A leucine at the end of a helix, close to the C terminus of bacterial small ribosomal subunit protein uS15, marks the site considered here. Lysines and glutamates line the nearby surface, and the binder is an antibody Fv. All structures and binding effects described are predicted by a model, and none is an experimental finding.

Target sequence: MNINKQEIISEFSDKPNDTGSSKVQIAILTKKIELLTKHVQKFKKDTSSRRGLLLMIERRRKLLSYIKKKNIEVYSEILSKLGLRK

Starting design: VH: QVQLQESGPGLVAPSQSLSITCTVSGFSRTISNANWVRQPPGKGLEWLGMITLFDNKNYNSALKSRLSISKDNSKSQVFLKMNSLHTDDTARYYCARARRTGMAYWGQGTTLTVSS VL: DIVLTQSPASLSASVGETVTITCRASGNVYKLVAWYQQKQGKSPQLLVYSASNLADGVPSRFSGSGSGTQYSLKINSLQPEDFGSYYCQHSSLFPWTFGGGTKLEIK

Backbone model:
Amino acid sequence: MNINKQEIISEFSDKPNDTGSSKVQIAILTKKIELLTKHVQKFKKDTSSRRGLLLMIERRRKLLSYIKKKNIEVYSEILSKLGLRK
Amino acid sequence: QVQLQESGPGLVAPSQSLSITCTVSGFSRTISNANWVRQPPGKGLEWLGMITLFDNKNYNSALKSRLSISKDNSKSQVFLKMNSLHTDDTARYYCARARRTGMAYWGQGTTLTVSS
Amino acid sequence: DIVLTQSPASLSASVGETVTITCRASGNVYKLVAWYQQKQGKSPQLLVYSASNLADGVPSRFSGSGSGTQYSLKINSLQPEDFGSYYCQHSSLFPWTFGGGTKLEIK
Repeated sequence: MNINKQEIISEFSDKPNDTGSSKVQIAILTKKIELLTKHVQKFKKDTSSRRGLLLMIERRRKLLSYIKKKNIEVYSEILSKLGLRK
Repeated sequence: QVQLQESGPGLVAPSQSLSITCTVSGFSRTISNANWVRQPPGKGLEWLGMITLFDNKNYNSALKSRLSISKDNSKSQVFLKMNSLHTDDTARYYCARARRTGMAYWGQGTTLTVSS
Repeated sequence: DIVLTQSPASLSASVGETVTITCRASGNVYKLVAWYQQKQGKSPQLLVYSASNLADGVPSRFSGSGSGTQYSLKINSLQPEDFGSYYCQHSSLFPWTFGGGTKLEIK
């Protein structure tokens, strides 16, 4: 499966002056998290990749928390579009 | 230019399983935010479930135990499987692709009749 | 699950009139409401997304509004091609649900 960055941008940029860059960042991060999760499951001794995965998950959590405080409607949209749970 | 087309068995006996395929053209081969919606004859729309760009799946709560949604990006196809069919599952089944926050693209739908 | 209650269930109006269809949610849906038109024998077509944004190619006589739990679709200057069924739908949290529909008949 090949998910390019431009497809993510086109899916998530629906308003010129909203949190569009945050939506795109979260979506790209979600793609990276899923790819790296599969890698870490296959190569369980790769501790560097596991650490990188945990950092990306925490970064996504921080971005979502920031958006939730700023605009609960955008937060709800992001969770819905990505199929993410709280 | 974007087209979605459903194909399915048409007629199935109760207790059997349904498999419907949605073929997407005019878009990138990568399937994103694909939805299944059904409509019983003369009734309203019922959301069945969806699959995201990242293979996350969400289902109608009442039907979750019987539903499975999957995709094959290399073929631009989305699949709906429903087990343990009842006559109440008789409906027109649509695939639809969501853009932004709405289902902007719909197939023609395919009719399923569940009859003994 | 969030239940969407549409009203009225059916409506008759003349060409040129203005009509409003309402959609009430059982919980806050954060403006993540879409409206669809379905003509008999056809697939649904998106009219409005995110409560108030018109989908591409939709005439400006359609408008959506609302927040929280209360949403509406307004059709100004009703045209003969506007008859059919209308559905609201939310995408605020899973599962997504549709309203029961409103059948619009032209007198």

Numbering runs sequentially along each chain, without an antibody scheme. Binder residues are marked VH or VL, and unmarked residues belong to the target. Each step mutates the template, meaning the best design so far, and is judged against it.

Step 1. Should VH R97→V be adopted, the target is predicted to be held about as tightly. This CDR-H3 arginine forms a salt bridge with target E11, whereas valine makes no lasting contact. New contacts from VH F54 to I8 and from VH N56 to E34 may compensate. The template stays.

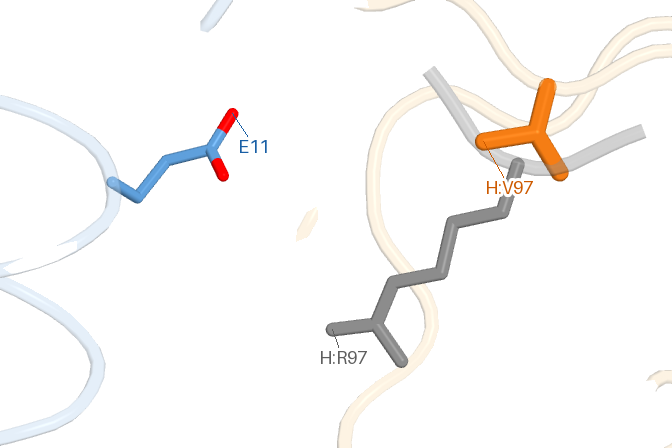
VH R97→V beside E11, with the old side chain gray, the new one orange and the target residue blue. Each close-up shows one of several predicted models, with close polar atoms joined by dashes; only those that persist from model to model count as bonds in the text.

Step 2. For VH S28→L, T52→G and F54→W together, the model expects binding to fall sharply. In the template, VH S28 grazes E7, VH T52 rests against L82, and VH F54 lies among I3, T30, K31, E34 and L82. The variant cannot be placed reliably and is dropped. Glycine may loosen CDR-H2 and tryptophan may crowd it, but their effects cannot be separated.

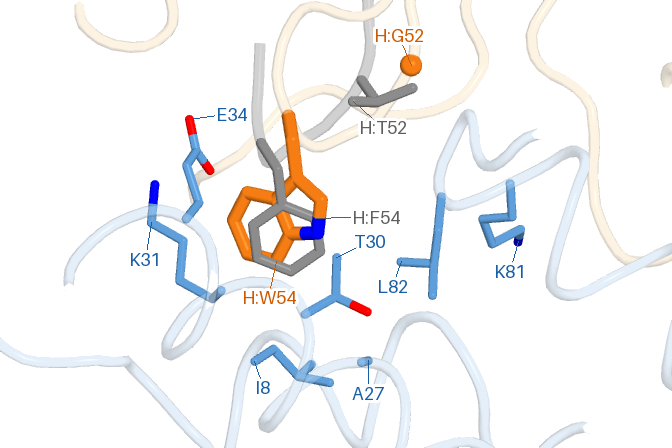
VH F54→W and T52→G, with target residues including T30, K31, E34 and L82.

Step 3. Predicted affinity after VH F54→V is improved. Valine keeps the ring's contacts with T30 and K31 and gives up I3, E34 and L82. Touching less does not itself explain a gain, but a compact nonpolar group may sit more comfortably against this helix. This variant becomes the template.

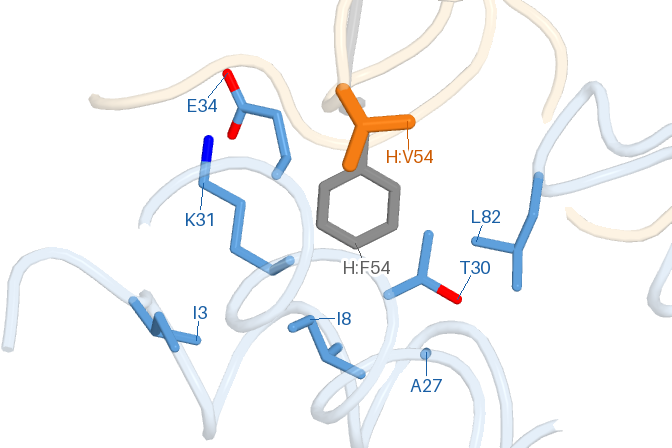
VH F54→V among target residues including I3, T30, K31, E34 and L82.

Step 4. The computed binding call for VH T101→V is essentially no change. Threonine in CDR-H3 leans on E77, and the similarly shaped valine does so too while also reaching K81. The hydroxyl seems dispensable, but the template keeps threonine.

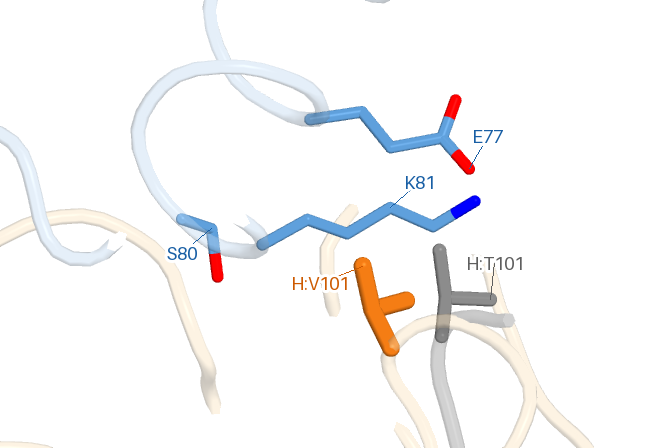
VH T101→V beside target E77, S80 and K81.

Step 5. The model says that VH I31→S with VL Y30→E and L32→W greatly weakens the interface. VH I31 has no persistent partner, but in CDR-L1, VL Y30 covers I72, E73 and S76, and VL L32 meets S76 and E77. No dependable arrangement emerges for the variant, which is discarded. An acid near E73 and a bulky ring against the helix are both plausible causes.

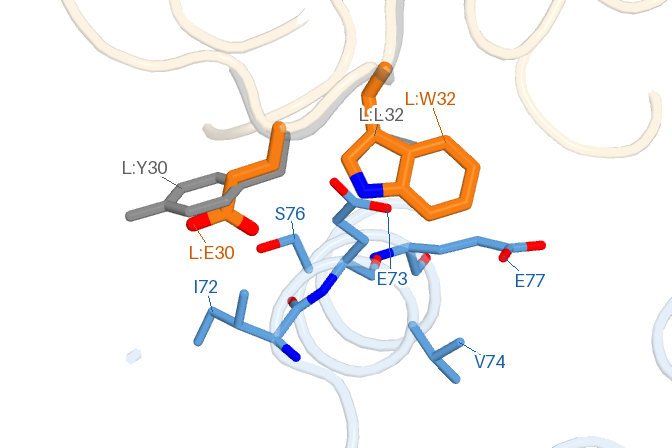
VL L32→W and Y30→E, laid onto the template's pose near target I72, E73, S76 and E77.

Step 6. Should VH V54→D be adopted, the target is expected to be held far more weakly. Valine's contacts with T30 and K31 give way to a complex the model cannot settle. A nearby lysine might seem to invite an acid, but this position probably needs nonpolar contact, and removing water from a carboxylate is costly. Valine stays.

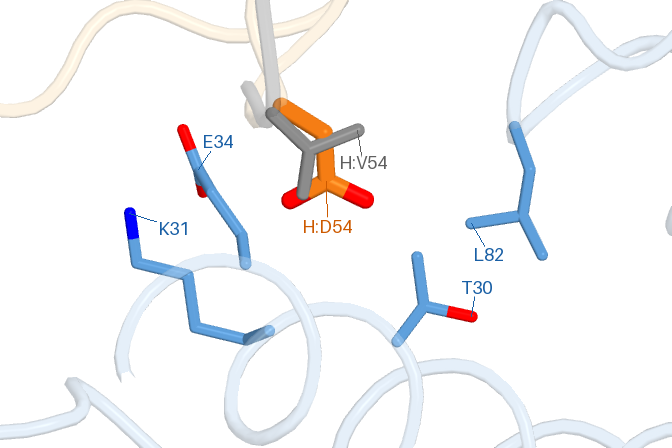
VH V54→D beside target T30, K31, E34 and L82.

Step 7. For VL Y30→D, the model expects binding to fall. Aspartate trades the ring's contacts with I72, E73 and S76 for a salt bridge to K86. Elsewhere, VH T52 gains K81 and VL S92 bonds to K86, while VH V54 loses T30, VH N56 stops resting on G83, and VL K31 comes off E73. The new charge pair apparently cannot repay the lost packing, and tyrosine is retained.

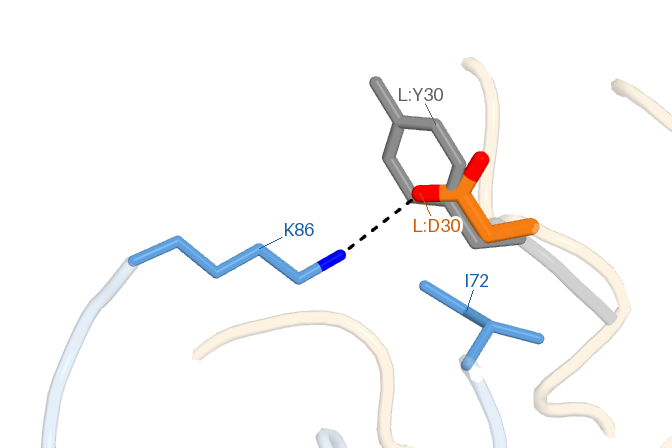
VL Y30→D with target I72 and K86, the old binder laid onto the new pose.

Step 8. After VH R29→H, T52→Y and T101→H, modelled affinity is greatly reduced. VH R29 has no stable contact to lose, whereas VH T52 and T101 sit against L82 and E77 respectively. Rings may not fit where these threonines do, though without a trustworthy structure that remains a guess. None is carried forward.

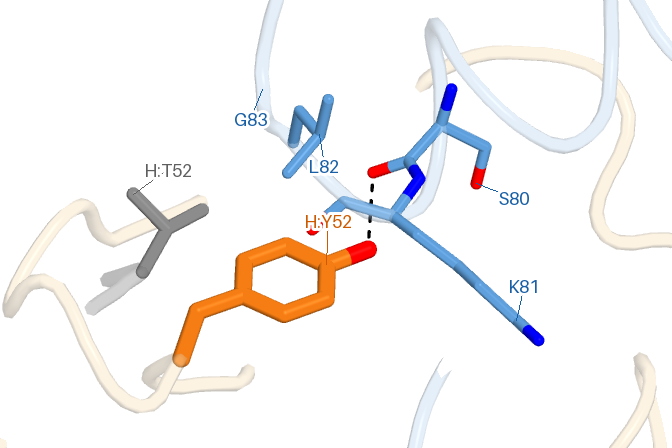
VH T52→Y beside target S80, K81, L82 and G83.

Step 9. The predicted binding call for VH R29→S with VL Y30→R and L32→F is a large loss. The VH position is again unengaged, while the VL mutations replace the side chains covering I72, E73, S76 and E77. The variant finds no convincing placement and is set aside. As in step 5, disturbing this CDR-L1 pair is a likely but unproven cause.

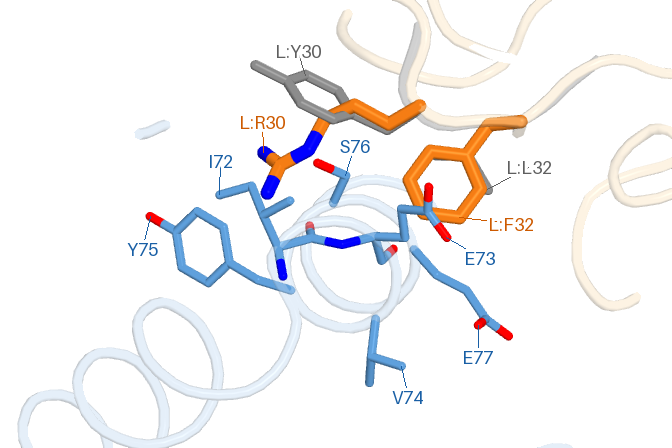
VL L32→F and Y30→R, laid onto the template's pose along target I72 to E77.

Step 10. The model says VL F94→W weakens the interface. Tryptophan in CDR-L3 preserves the contacts with S80 and G83 and adds a hydrogen bond to the L84 backbone, while VL W96 regains its original bond to S80. These contacts do not explain the loss. Phenylalanine stays.

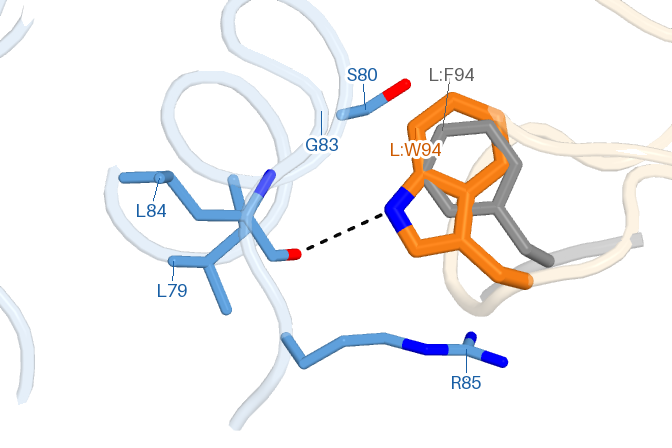
VL F94→W beside target L79, S80, G83, L84 and R85.

Step 11. Should VH N56→V be adopted, the target is predicted to be held more tightly. Asparagine hydrogen-bonds to the L82 backbone and touches G83. Valine keeps G83 and adds E34, and VH T52 now bonds to the L82 backbone instead. CDR-H2 thus seems to gain packing without leaving that backbone unsatisfied. The mutation joins the template.

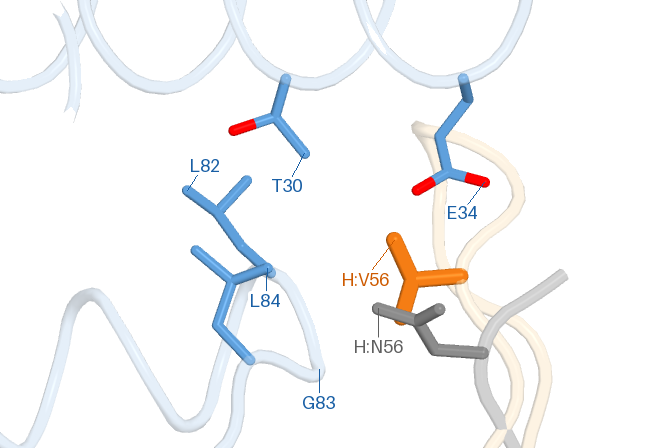
VH N56→V among target T30, E34, L82, G83 and L84.

Step 12. For VH I31→S with VL S92→G and L93→D, the model expects binding to rise. Where isoleucine only skims E7, VH S31 settles against it and forms a hydrogen bond through its own backbone. VL G92 bonds to K86, also by backbone, from a previously idle position, while VL D93 merely brushes K86, as leucine does. VH L53 gains F12 and VL F94 gains L84, although VH T30 and L53 ease off E7. Smaller residues may let the loops approach more closely, but no single mutation can take the credit. All three enter the template.

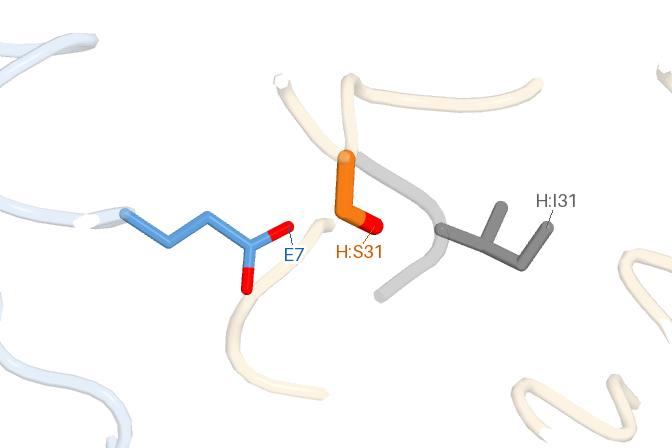
VH I31→S beside target E7.

Step 13. Computed affinity after VH R99→K is about unchanged. Although this arginine pairs with E11 in the starting design, it has no regular partner in the present template, and lysine finds none either. Arginine remains.

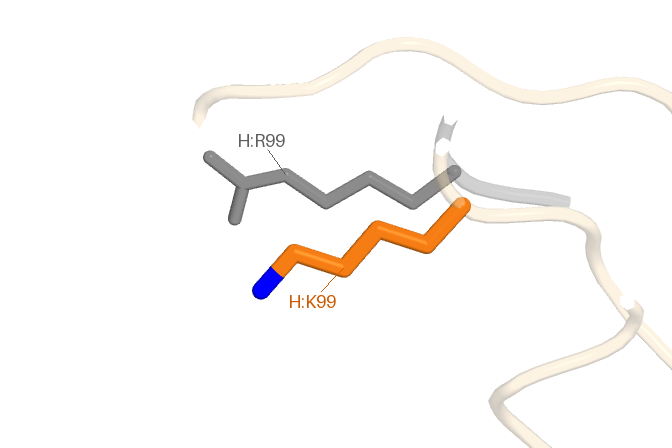
VH R99→K, with no target residue close enough to draw.

Step 14. The modelled binding call for VH S31→D and V54→N with VL K31→T is a large loss. VH D31 loses the backbone bond to E7 and puts a like charge beside it. VH N54 keeps T30 and K31 but not L82, which valine now reaches, and VL T31 forfeits a salt bridge to E73. VH D55 pairs with K38 but comes near acidic E34, VH T52 loses its bond to L82, and VH L53 leaves E11 and F12. Repulsion and poorer packing probably both contribute. The template stands.

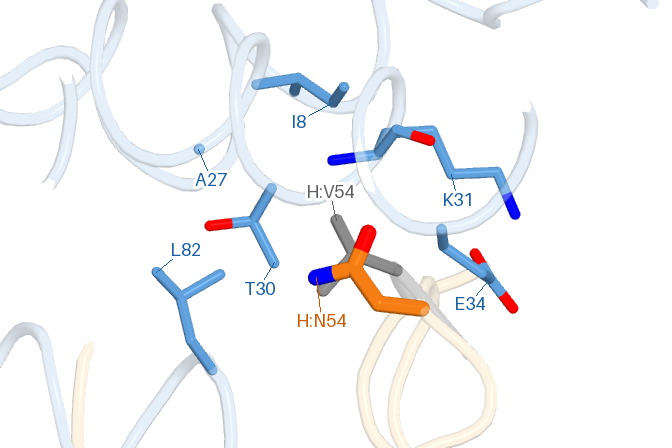
VH V54→N among target residues including T30, K31, E34 and L82.

Step 15. The model says VH R100→G leaves the interface about as strong. Arginine only grazes K81, and glycine lies at the fringe of E11 and K81, so the long side chain appears to add little. VH S31 loses its packing against E7. The mutation is not kept.

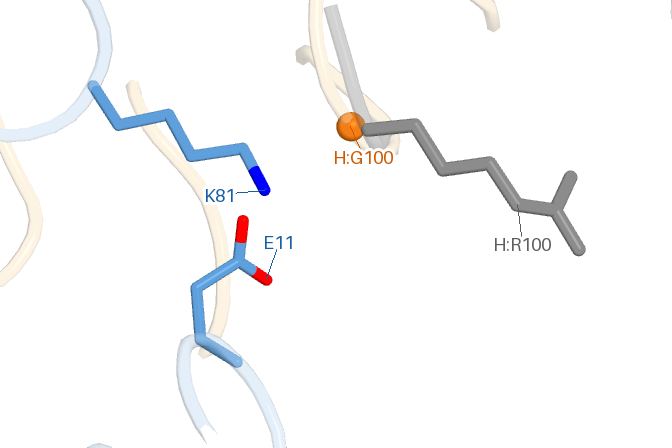
VH R100→G near target E11 and K81.

Step 16. Should VH T30→S be adopted, the target is expected to be held about equally tightly. Threonine's faint contact with E7 disappears, as do the bond and packing between VH S31 and E7. This cautions against crediting step 12 to those contacts alone. Threonine stays.

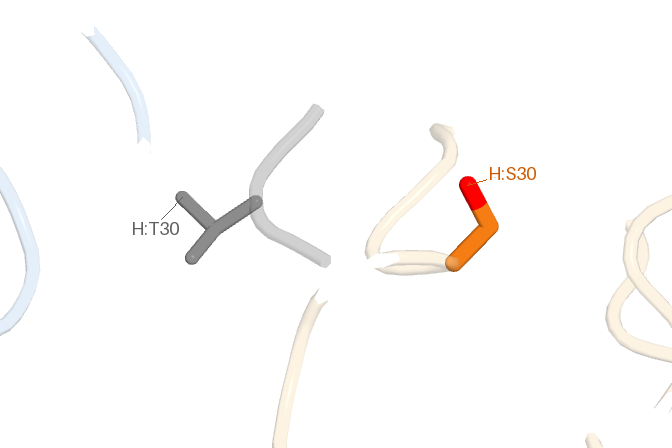
VH T30→S, with the old binder laid onto the new pose and no target residue near enough to draw.

Step 17. For VH A34→V, the model expects binding to hold roughly level. Neither side chain engages the target, and the lost packing of VH S31 against E7 and VL F94 against R85 seems to cost little. The template keeps alanine.

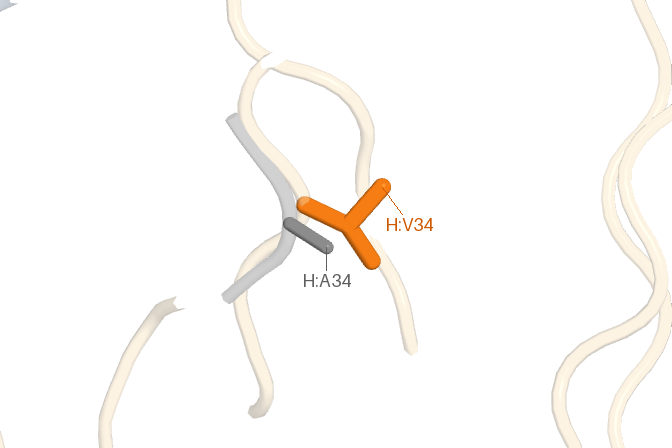
VH A34→V, with no target residue within drawing range.

Step 18. Predicted affinity after VH R29→D is much the same. Arginine brushes E7, while aspartate makes no sustained contact, which may be why the charge reversal is tolerated. The VH S31 bond to E7 again disappears. The template is retained.

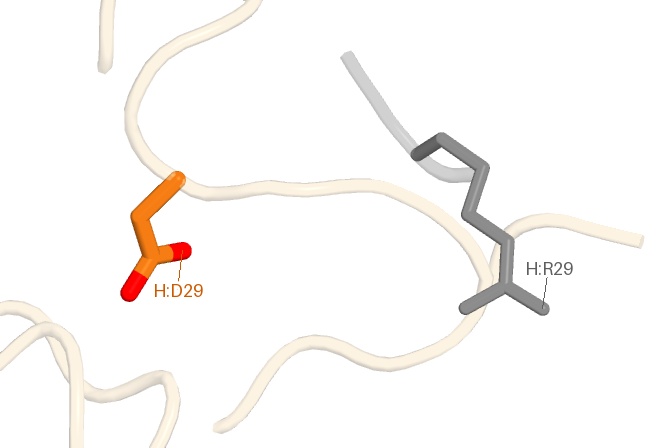
VH R29→D, with the old binder laid onto the new pose and no target residue close enough to show.

The best design is the template from step 12, carrying VH I31→S, F54→V and N56→V with VL S92→G and L93→D. It is predicted to bind far better than the start, with moderate confidence in the modelled interface.

Final design: VH: QVQLQESGPGLVAPSQSLSITCTVSGFSRTSSNANWVRQPPGKGLEWLGMITLVDVKNYNSALKSRLSISKDNSKSQVFLKMNSLHTDDTARYYCARARRTGMAYWGQGTTLTVSS VL: DIVLTQSPASLSASVGETVTITCRASGNVYKLVAWYQQKQGKSPQLLVYSASNLADGVPSRFSGSGSGTQYSLKINSLQPEDFGSYYCQHSGDFPWTFGGGTKLEIK

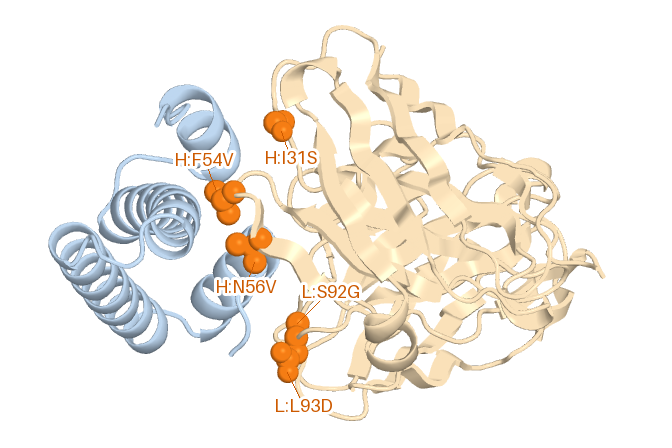
The final complex, with the target pale blue, the binder pale orange and side chains that differ from the start as orange spheres.

The predictions favor a compact, largely nonpolar CDR-H2 against this target: VH T52 bonding to the L82 backbone, VH L53 against I8, E11 and F12, VH V54 against T30, K31 and L82, and VH V56 against G83. Along the helix from I72 to E77, they favor keeping aromatic VL Y30 and aliphatic VL L32, probably with VL K31 to pair with E73. At the target's tail, they prefer phenylalanine to tryptophan at VL 94. Small residues at VH 31 and VL 92 are favored as a set with VL D93, while VH 29, 30, 34, 97, 99, 100 and 101 tolerate the single mutations tried. The predictions argue against aspartate at VH 54 or VL 30 and, less certainly because those mutations come in groups, against bulky rings at VH 52 or VL 32.